# Designing a minibinder for an Enterococcus helix-turn-helix protein

The target is a helix-turn-helix domain-containing protein from Enterococcus.

Target sequence: MVNKNEQNKIIVNRILELMNERNLNINQLAKLSNIRQSTVSNIFNAGNIPTIPTLIMICEGLEITLHDFFDIEEYNKKEALLQASDR

Starting binder: SPRYVPVLKKLLREAYGIDPMDLTVSEFAGMYARVRELRAQYPGERVDSEEELLAFLKRRTPEDPEFLELVRRARERIAQ

Co-folded model of the target and the binder:
Amino acid sequence: MVNKNEQNKIIVNRILELMNERNLNINQLAKLSNIRQSTVSNIFNAGNIPTIPTLIMICEGLEITLHDFFDIEEYNKKEALLQASDR
Amino acid sequence: SPRYVPVLKKLLREAYGIDPMDLTVSEFAGMYARVRELRAQYPGERVDSEEELLAFLKRRTPEDPEFLELVRRARERIAQ
């Protein structure tokens, strides 16, 4: 089972990756997502992982689906590692 | 290969009575990671569609203590 800190790192890194690909800063992402800048900054500063509705708004701002957000190698690699540790 | 996010949302609603909109991203991501790991443990089962993936998960998640623990913790938090 992936602990909370590892899940949070994966989520934060994915958001950063998507922002970097689009040359977006925190303020720009917040505007595109129609959410407060503090909501976005707290993800990075406080480790305050959002609710699913807030992530959906972020995905809309990034012009991706929630499926696209989770379709990353970290879950493929983590899945294999977790399977090995369970055996 | 079927898409896991839409299927996981259906699974939670239909089998577990959880609205995914009530989950934190960490809770959903943990469940997502676990169902992908669970699928990998049964390579001989044929899962070629969202409907087949949903049926697979409805069969196998009740047998999986780790997935059930994730559901239990999420329900407990939501009830608070």

All structures and binding effects here are model predictions, and experiments might show something different.

## Step 1: V5W/E37M

Binder V5, in helix 1, rests against target L66, H67 and F70, while binder E37, in helix 2, touches target L82. Is V5W/E37M predicted to weaken binding?

Result: Yes, greatly. The model cannot place this variant reliably. Tryptophan may be too bulky for the valine's site, but the two mutations cannot be judged separately.

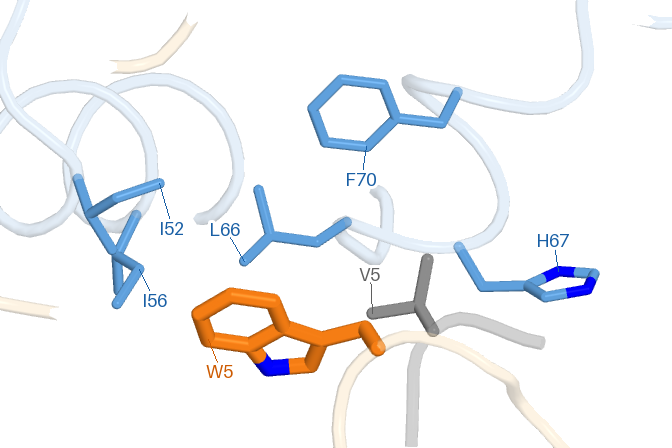
V5W with target I52, I56, L66, H67 and F70; the old side chain is gray, the new one orange and target residues blue. Each close-up shows one of several predicted models, with close polar atoms joined by dashes; a bond that most other predictions lack is treated as absent in the text.

## Step 2: Y32F

Binder Y32, in helix 2, lies against target F70 and Y75 and hydrogen-bonds to the F70 backbone. Does Y32F outperform the working design in predicted binding?

Result: No, it underperforms. Phenylalanine keeps both ring contacts but lacks the hydrogen-bonding hydroxyl, which likely explains the drop. Binder V25 also loses contact with target I49.

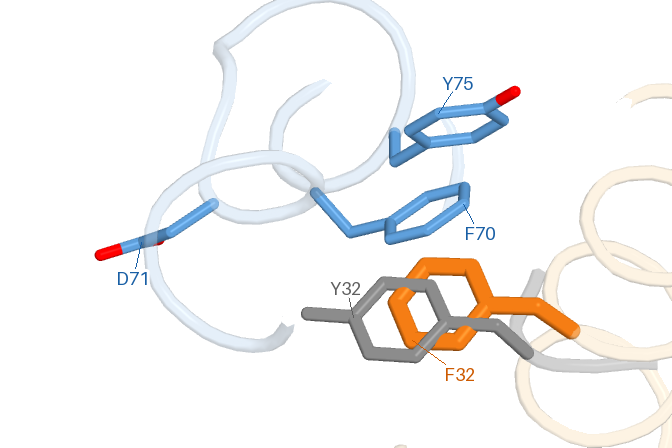
Y32F with target F70, D71 and Y75.

## Step 3: F28I

Binder F28, in helix 2, packs against target I52 and F70. Does F28I raise, lower or preserve predicted binding?

Result: It lowers it sharply, and no dependable bound arrangement emerges. The shorter, branched isoleucine probably cannot fill this hydrophobic patch as the flat ring does.

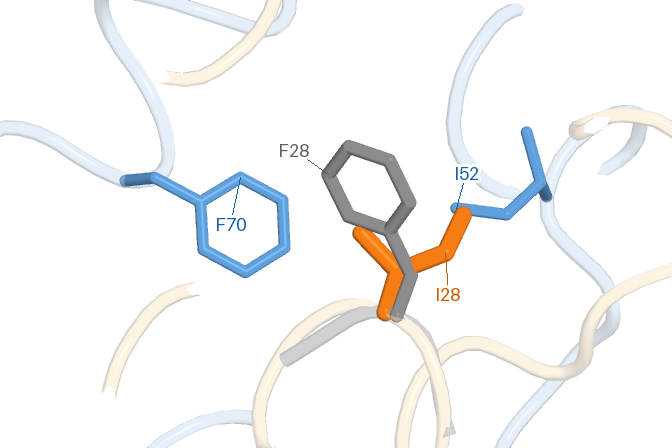
F28I, overlaid on the working design's pose, with target I52 and F70.

## Step 4: S26T

Binder S26, in helix 2, hydrogen-bonds to target N8. Assume S26T is introduced. Is binding predicted to drop?

Result: No, it is predicted to rise, and S26T joins the working design. Threonine keeps the same hydrogen bond, so the contacts do not explain the gain. Its extra methyl may help hold the hydroxyl in position.

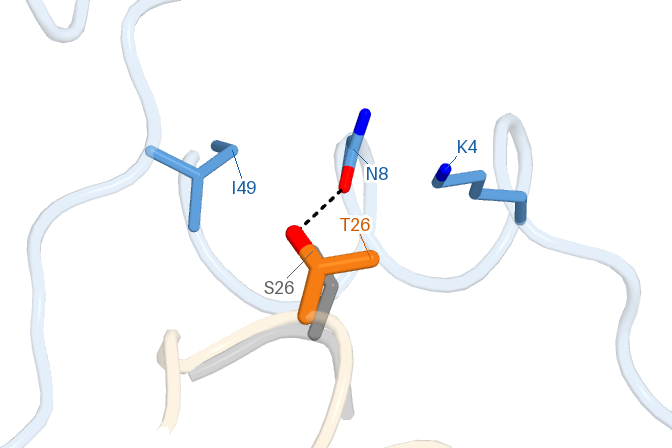
S26T with target K4, N8 and I49.

## Step 5: A15Q/V25A

Binder A15, in helix 1, has no lasting target contact. Binder V25, in helix 2, touches target I11, I49, P50, T51, I52 and L55, and shares a backbone hydrogen bond with P50. Is A15Q/V25A predicted to weaken binding?

Result: No, predicted binding strengthens, and both mutations are kept. Binder Q15 still makes no steady contact. Binder A25 retains the hydrogen bond but touches only target I11 and P50, while binder A29 now reaches I11 too. A smaller side chain may let helix 2 settle closer, though neither mutation can be credited alone.

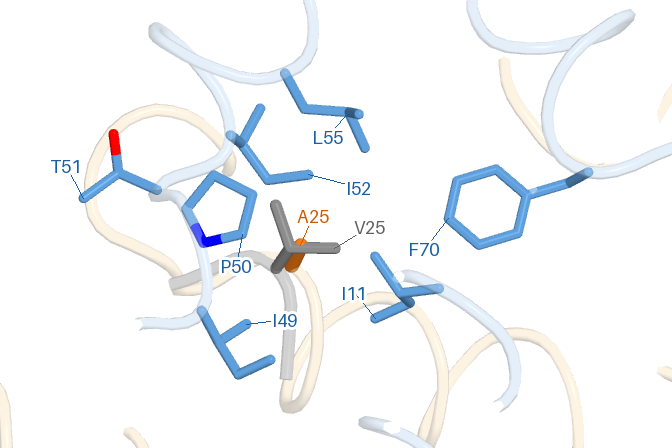
V25A with target I11, I49, P50, T51, I52, L55 and F70.

## Step 6: M21L

Binder M21, in a loop, leans on target P53 and I56. Is the M21L variant expected to bind better than the working design?

Result: No, it is expected to bind less well. Leucine touches target P53 but loses I56. Both side chains are hydrophobic, so methionine's reach and flexibility probably make the difference.

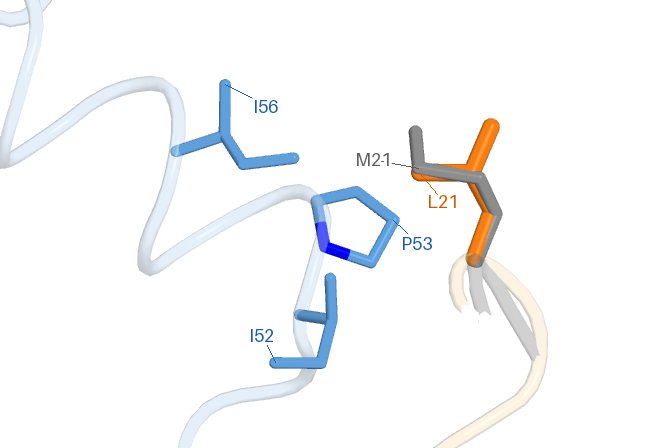
M21L with target I52, P53 and I56.

## Step 7: L23T/F28I

The backbone of binder loop residue L23 hydrogen-bonds to that of target I52, and binder F28 contacts target I52 and F70. Does L23T/F28I raise, lower or preserve modelled binding?

Result: It lowers it greatly, leaving the binder's placement uncertain. F28I alone does likewise in step 3, so losing the ring may be enough. The effect of L23T remains unknown.

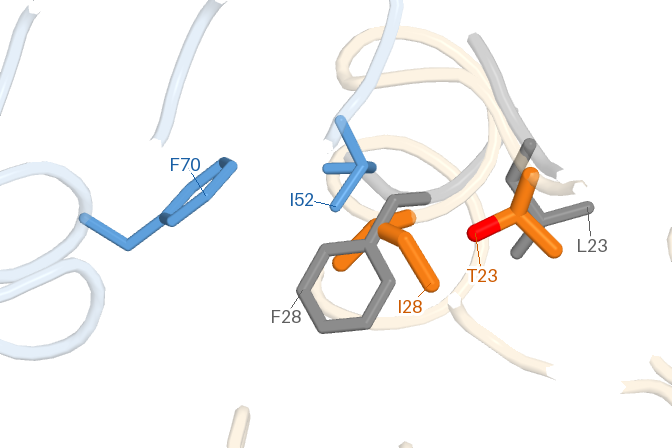
L23T/F28I, overlaid on the working design's pose, with target I52 and F70.

## Step 8: T26F

Binder T26 now touches target K4 as well as hydrogen-bonding to target N8. Suppose T26F is made. Is binding predicted to drop?

Result: Yes, it is predicted to drop. Phenylalanine meets target K4 and I49 but cannot bond to N8. The added packing apparently does not make up for the missing hydroxyl.

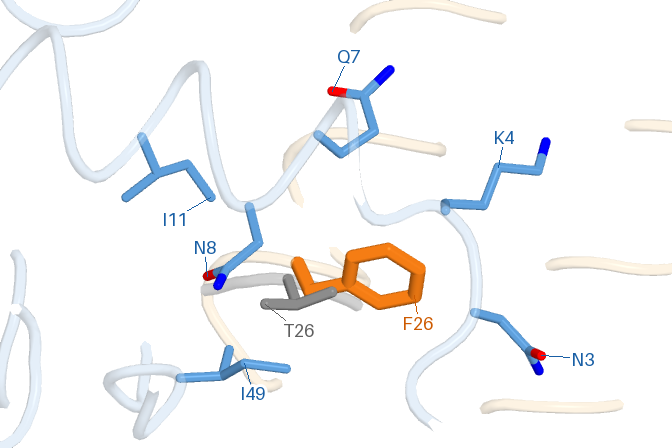
T26F with target N3, K4, Q7, N8, I11 and I49.

## Step 9: A33Y

Binder A33, in helix 2, sits against target Y75. Does A33Y weaken predicted binding?

Result: Yes, by a large margin. Tyrosine still touches target Y75, but binder A29 loses target I11. The large ring may wedge helix 2 away from the surface.

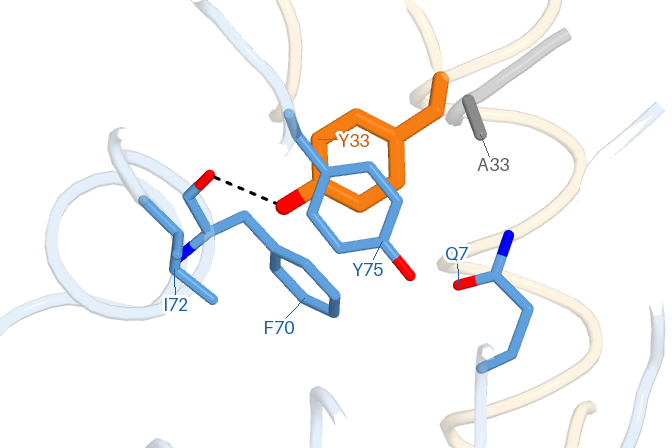
A33Y with target Q7, F70, I72 and Y75.

## Step 10: A25Y

Binder A25 touches target I11 and P50, with a backbone hydrogen bond to P50. Does A25Y outperform the working design in computed binding?

Result: No, it falls far short, and the model finds no convincing complex. With the two backbones so close, there is probably no room for tyrosine.

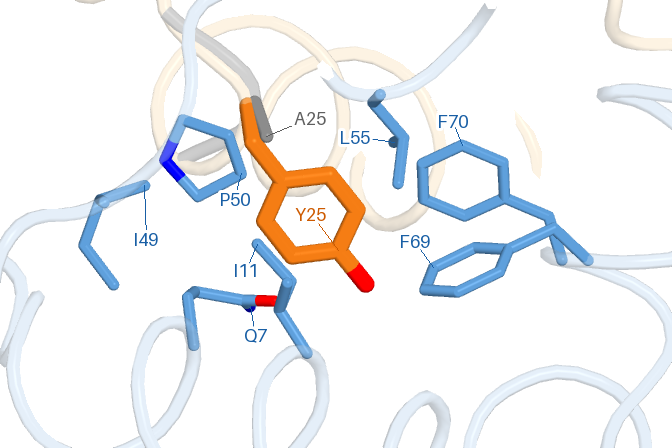
A25Y, overlaid on the working design's pose, with target Q7, I11, I49, P50, L55, F69 and F70.

## Step 11: T24I/Y32M

Binder loop residue T24 only grazes target P50, T51 and I52. Binder Y32 contacts target F70 and Y75 and bonds to the F70 backbone. Does T24I/Y32M raise, lower or preserve predicted binding?

Result: It lowers it steeply. Binder I24 packs against target I49 and T51, but binder M32 keeps only the packing with target F70. Binder A25 and A29 both lose target I11. Removing the tyrosine is a plausible cause, given step 2, although T24I may contribute.

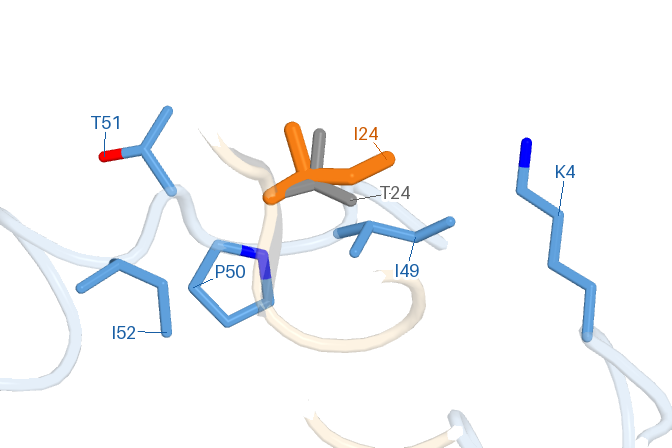
T24I with target K4, I49, P50, T51 and I52.

## Step 12: G30Q

Binder G30, in helix 2, just brushes target Q7. If G30Q is introduced, is binding predicted to drop?

Result: No, it is predicted to rise, and G30Q is carried forward. Glutamine hydrogen-bonds to the backbone of target V2 and lies against V2 and K4. Binder A33 and R34 also gain target V2, and binder L70 gains target M1, while binder A25 loses target I11. The long polar side chain likely secures the target's N-terminus, and replacing glycine may also steady the helix.

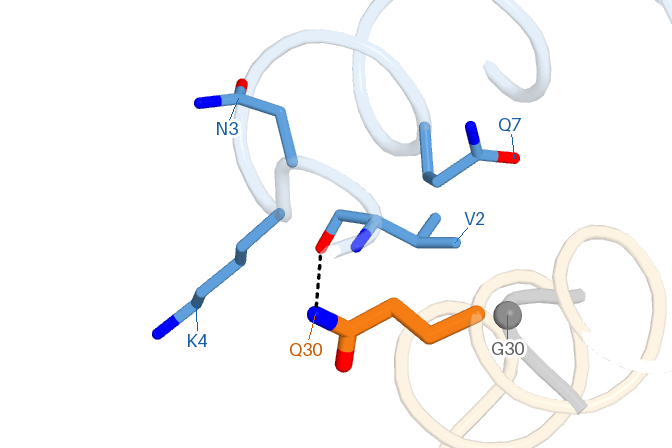
G30Q with target V2, N3, K4 and Q7.

## Step 13: Y32L

Binder Y32 still packs with target F70 and Y75 and bonds to the F70 backbone. Is Y32L expected to weaken binding?

Result: Yes, greatly. Leucine touches target F70 but loses Y75 and the hydrogen bond. Binder A25 regains target I11, but binder A33 loses target Y75, binder R34 loses target V2, and binder E37 loses its salt bridge to target K78. Since Y32F costs less, the aromatic ring seems to matter alongside the hydroxyl.

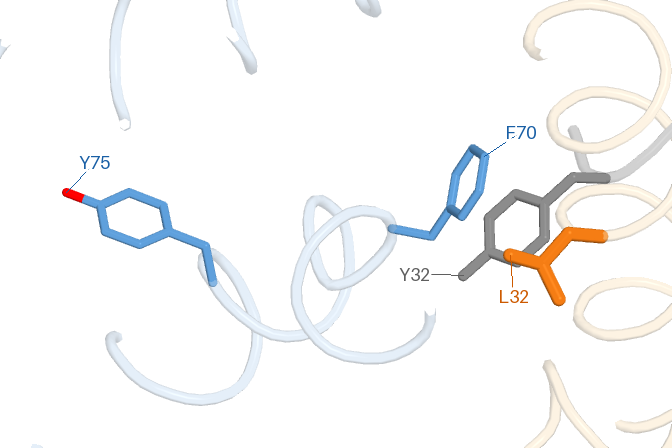
Y32L with target F70 and Y75.

## Step 14: R3E

Binder R3, in the opening loop, rests on target H67. Is the R3E variant predicted to bind better than the working design?

Result: No, it is predicted to bind far worse. Glutamate still touches target H67, but binder Y32 loses its hydrogen bond to target F70. Reversing the charge may bring repulsion from acidic target residues near H67, though the contacts do not establish this.

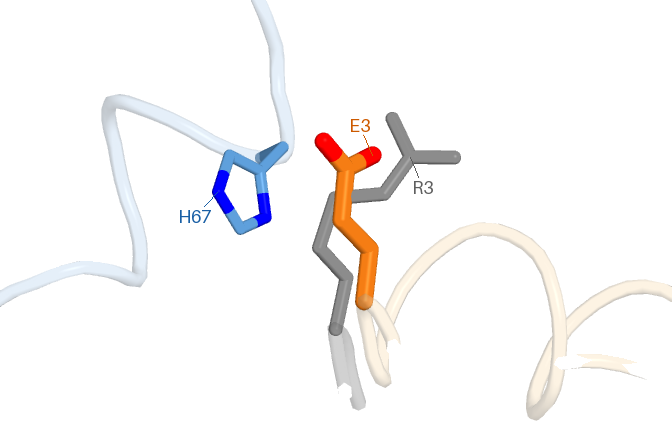
R3E with target H67.

## Step 15: A25Y

With G30Q in place, binder A25 touches only target P50, keeping their backbone hydrogen bond. Does A25Y raise, lower or preserve predicted binding in this setting?

Result: It again lowers it sharply, with no trustworthy placement. The added contacts at the target's N-terminus apparently cannot offset crowding here.

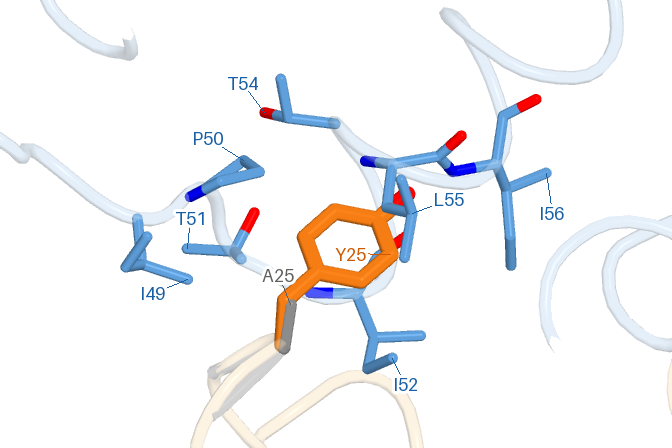
A25Y, overlaid on the working design's pose, with target I49, P50, T51, I52, T54, L55 and I56.

## Step 16: A33L

Binder A33 now touches both target V2 and Y75. Assume A33L is introduced. Is binding predicted to drop?

Result: Yes, it is predicted to drop. Leucine keeps target V2 but loses Y75. Binder A40 gains target L82, yet binder A29 loses target Q7, binder R34 loses target V2, and binder E66 loses its hydrogen bond to the target M1 backbone. As with tyrosine, extra bulk probably disturbs the seating of helix 2.

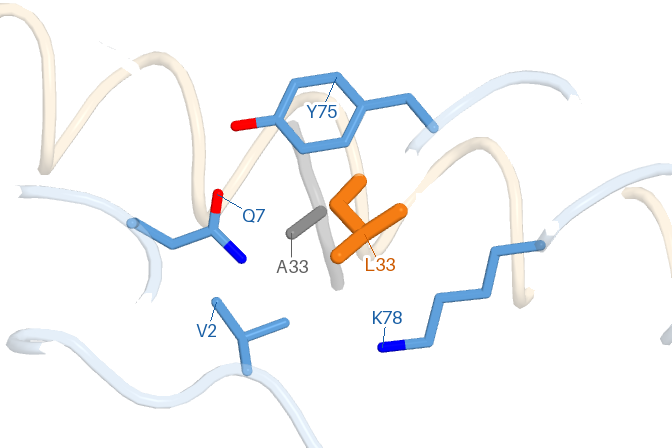
A33L with target V2, Q7, Y75 and K78.

## What this target wants from a binder

The best design carries A15Q/V25A/S26T/G30Q and is predicted to bind far better than the start, with a confidently modelled interface.

Final binder: SPRYVPVLKKLLREQYGIDPMDLTATEFAQMYARVRELRAQYPGERVDSEEELLAFLKRRTPEDPEFLELVRRARERIAQ

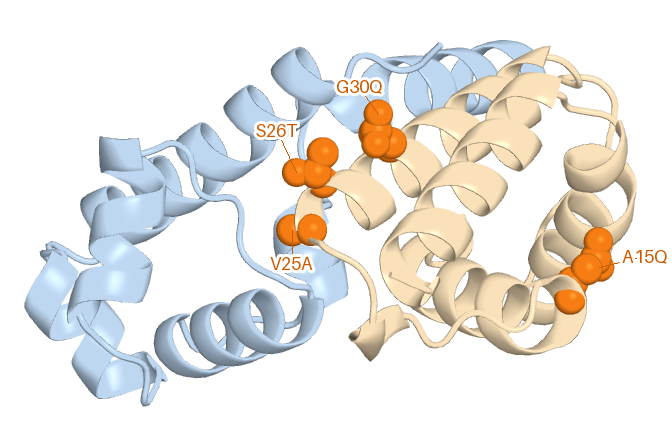
The final complex, with the target pale blue, the binder pale orange and side chains that differ from the start as orange spheres.

The predictions favor an interface built on binder helix 2, with phenylalanine at 28 against target I52 and F70, and tyrosine at 32 touching target Y75 and bonding to the F70 backbone. They also favor polar partners for the target's N-terminal region: threonine at binder position 26 for target N8, and glutamine at 30 for the target V2 backbone. Binder R36 and E37 add salt bridges to target E79 and K78, though neither is tested alone.

Outside that helix, the preferred design keeps flexible M21 against target P53 and I56, arginine at 3 beside target H67, and compact V5 against target L66, H67 and F70.

The predictions favor keeping binder positions 25 and 33 small. They argue against removing the rings at 28 and 32, giving up the hydroxyls at 26 and 32, or placing glutamate at 3.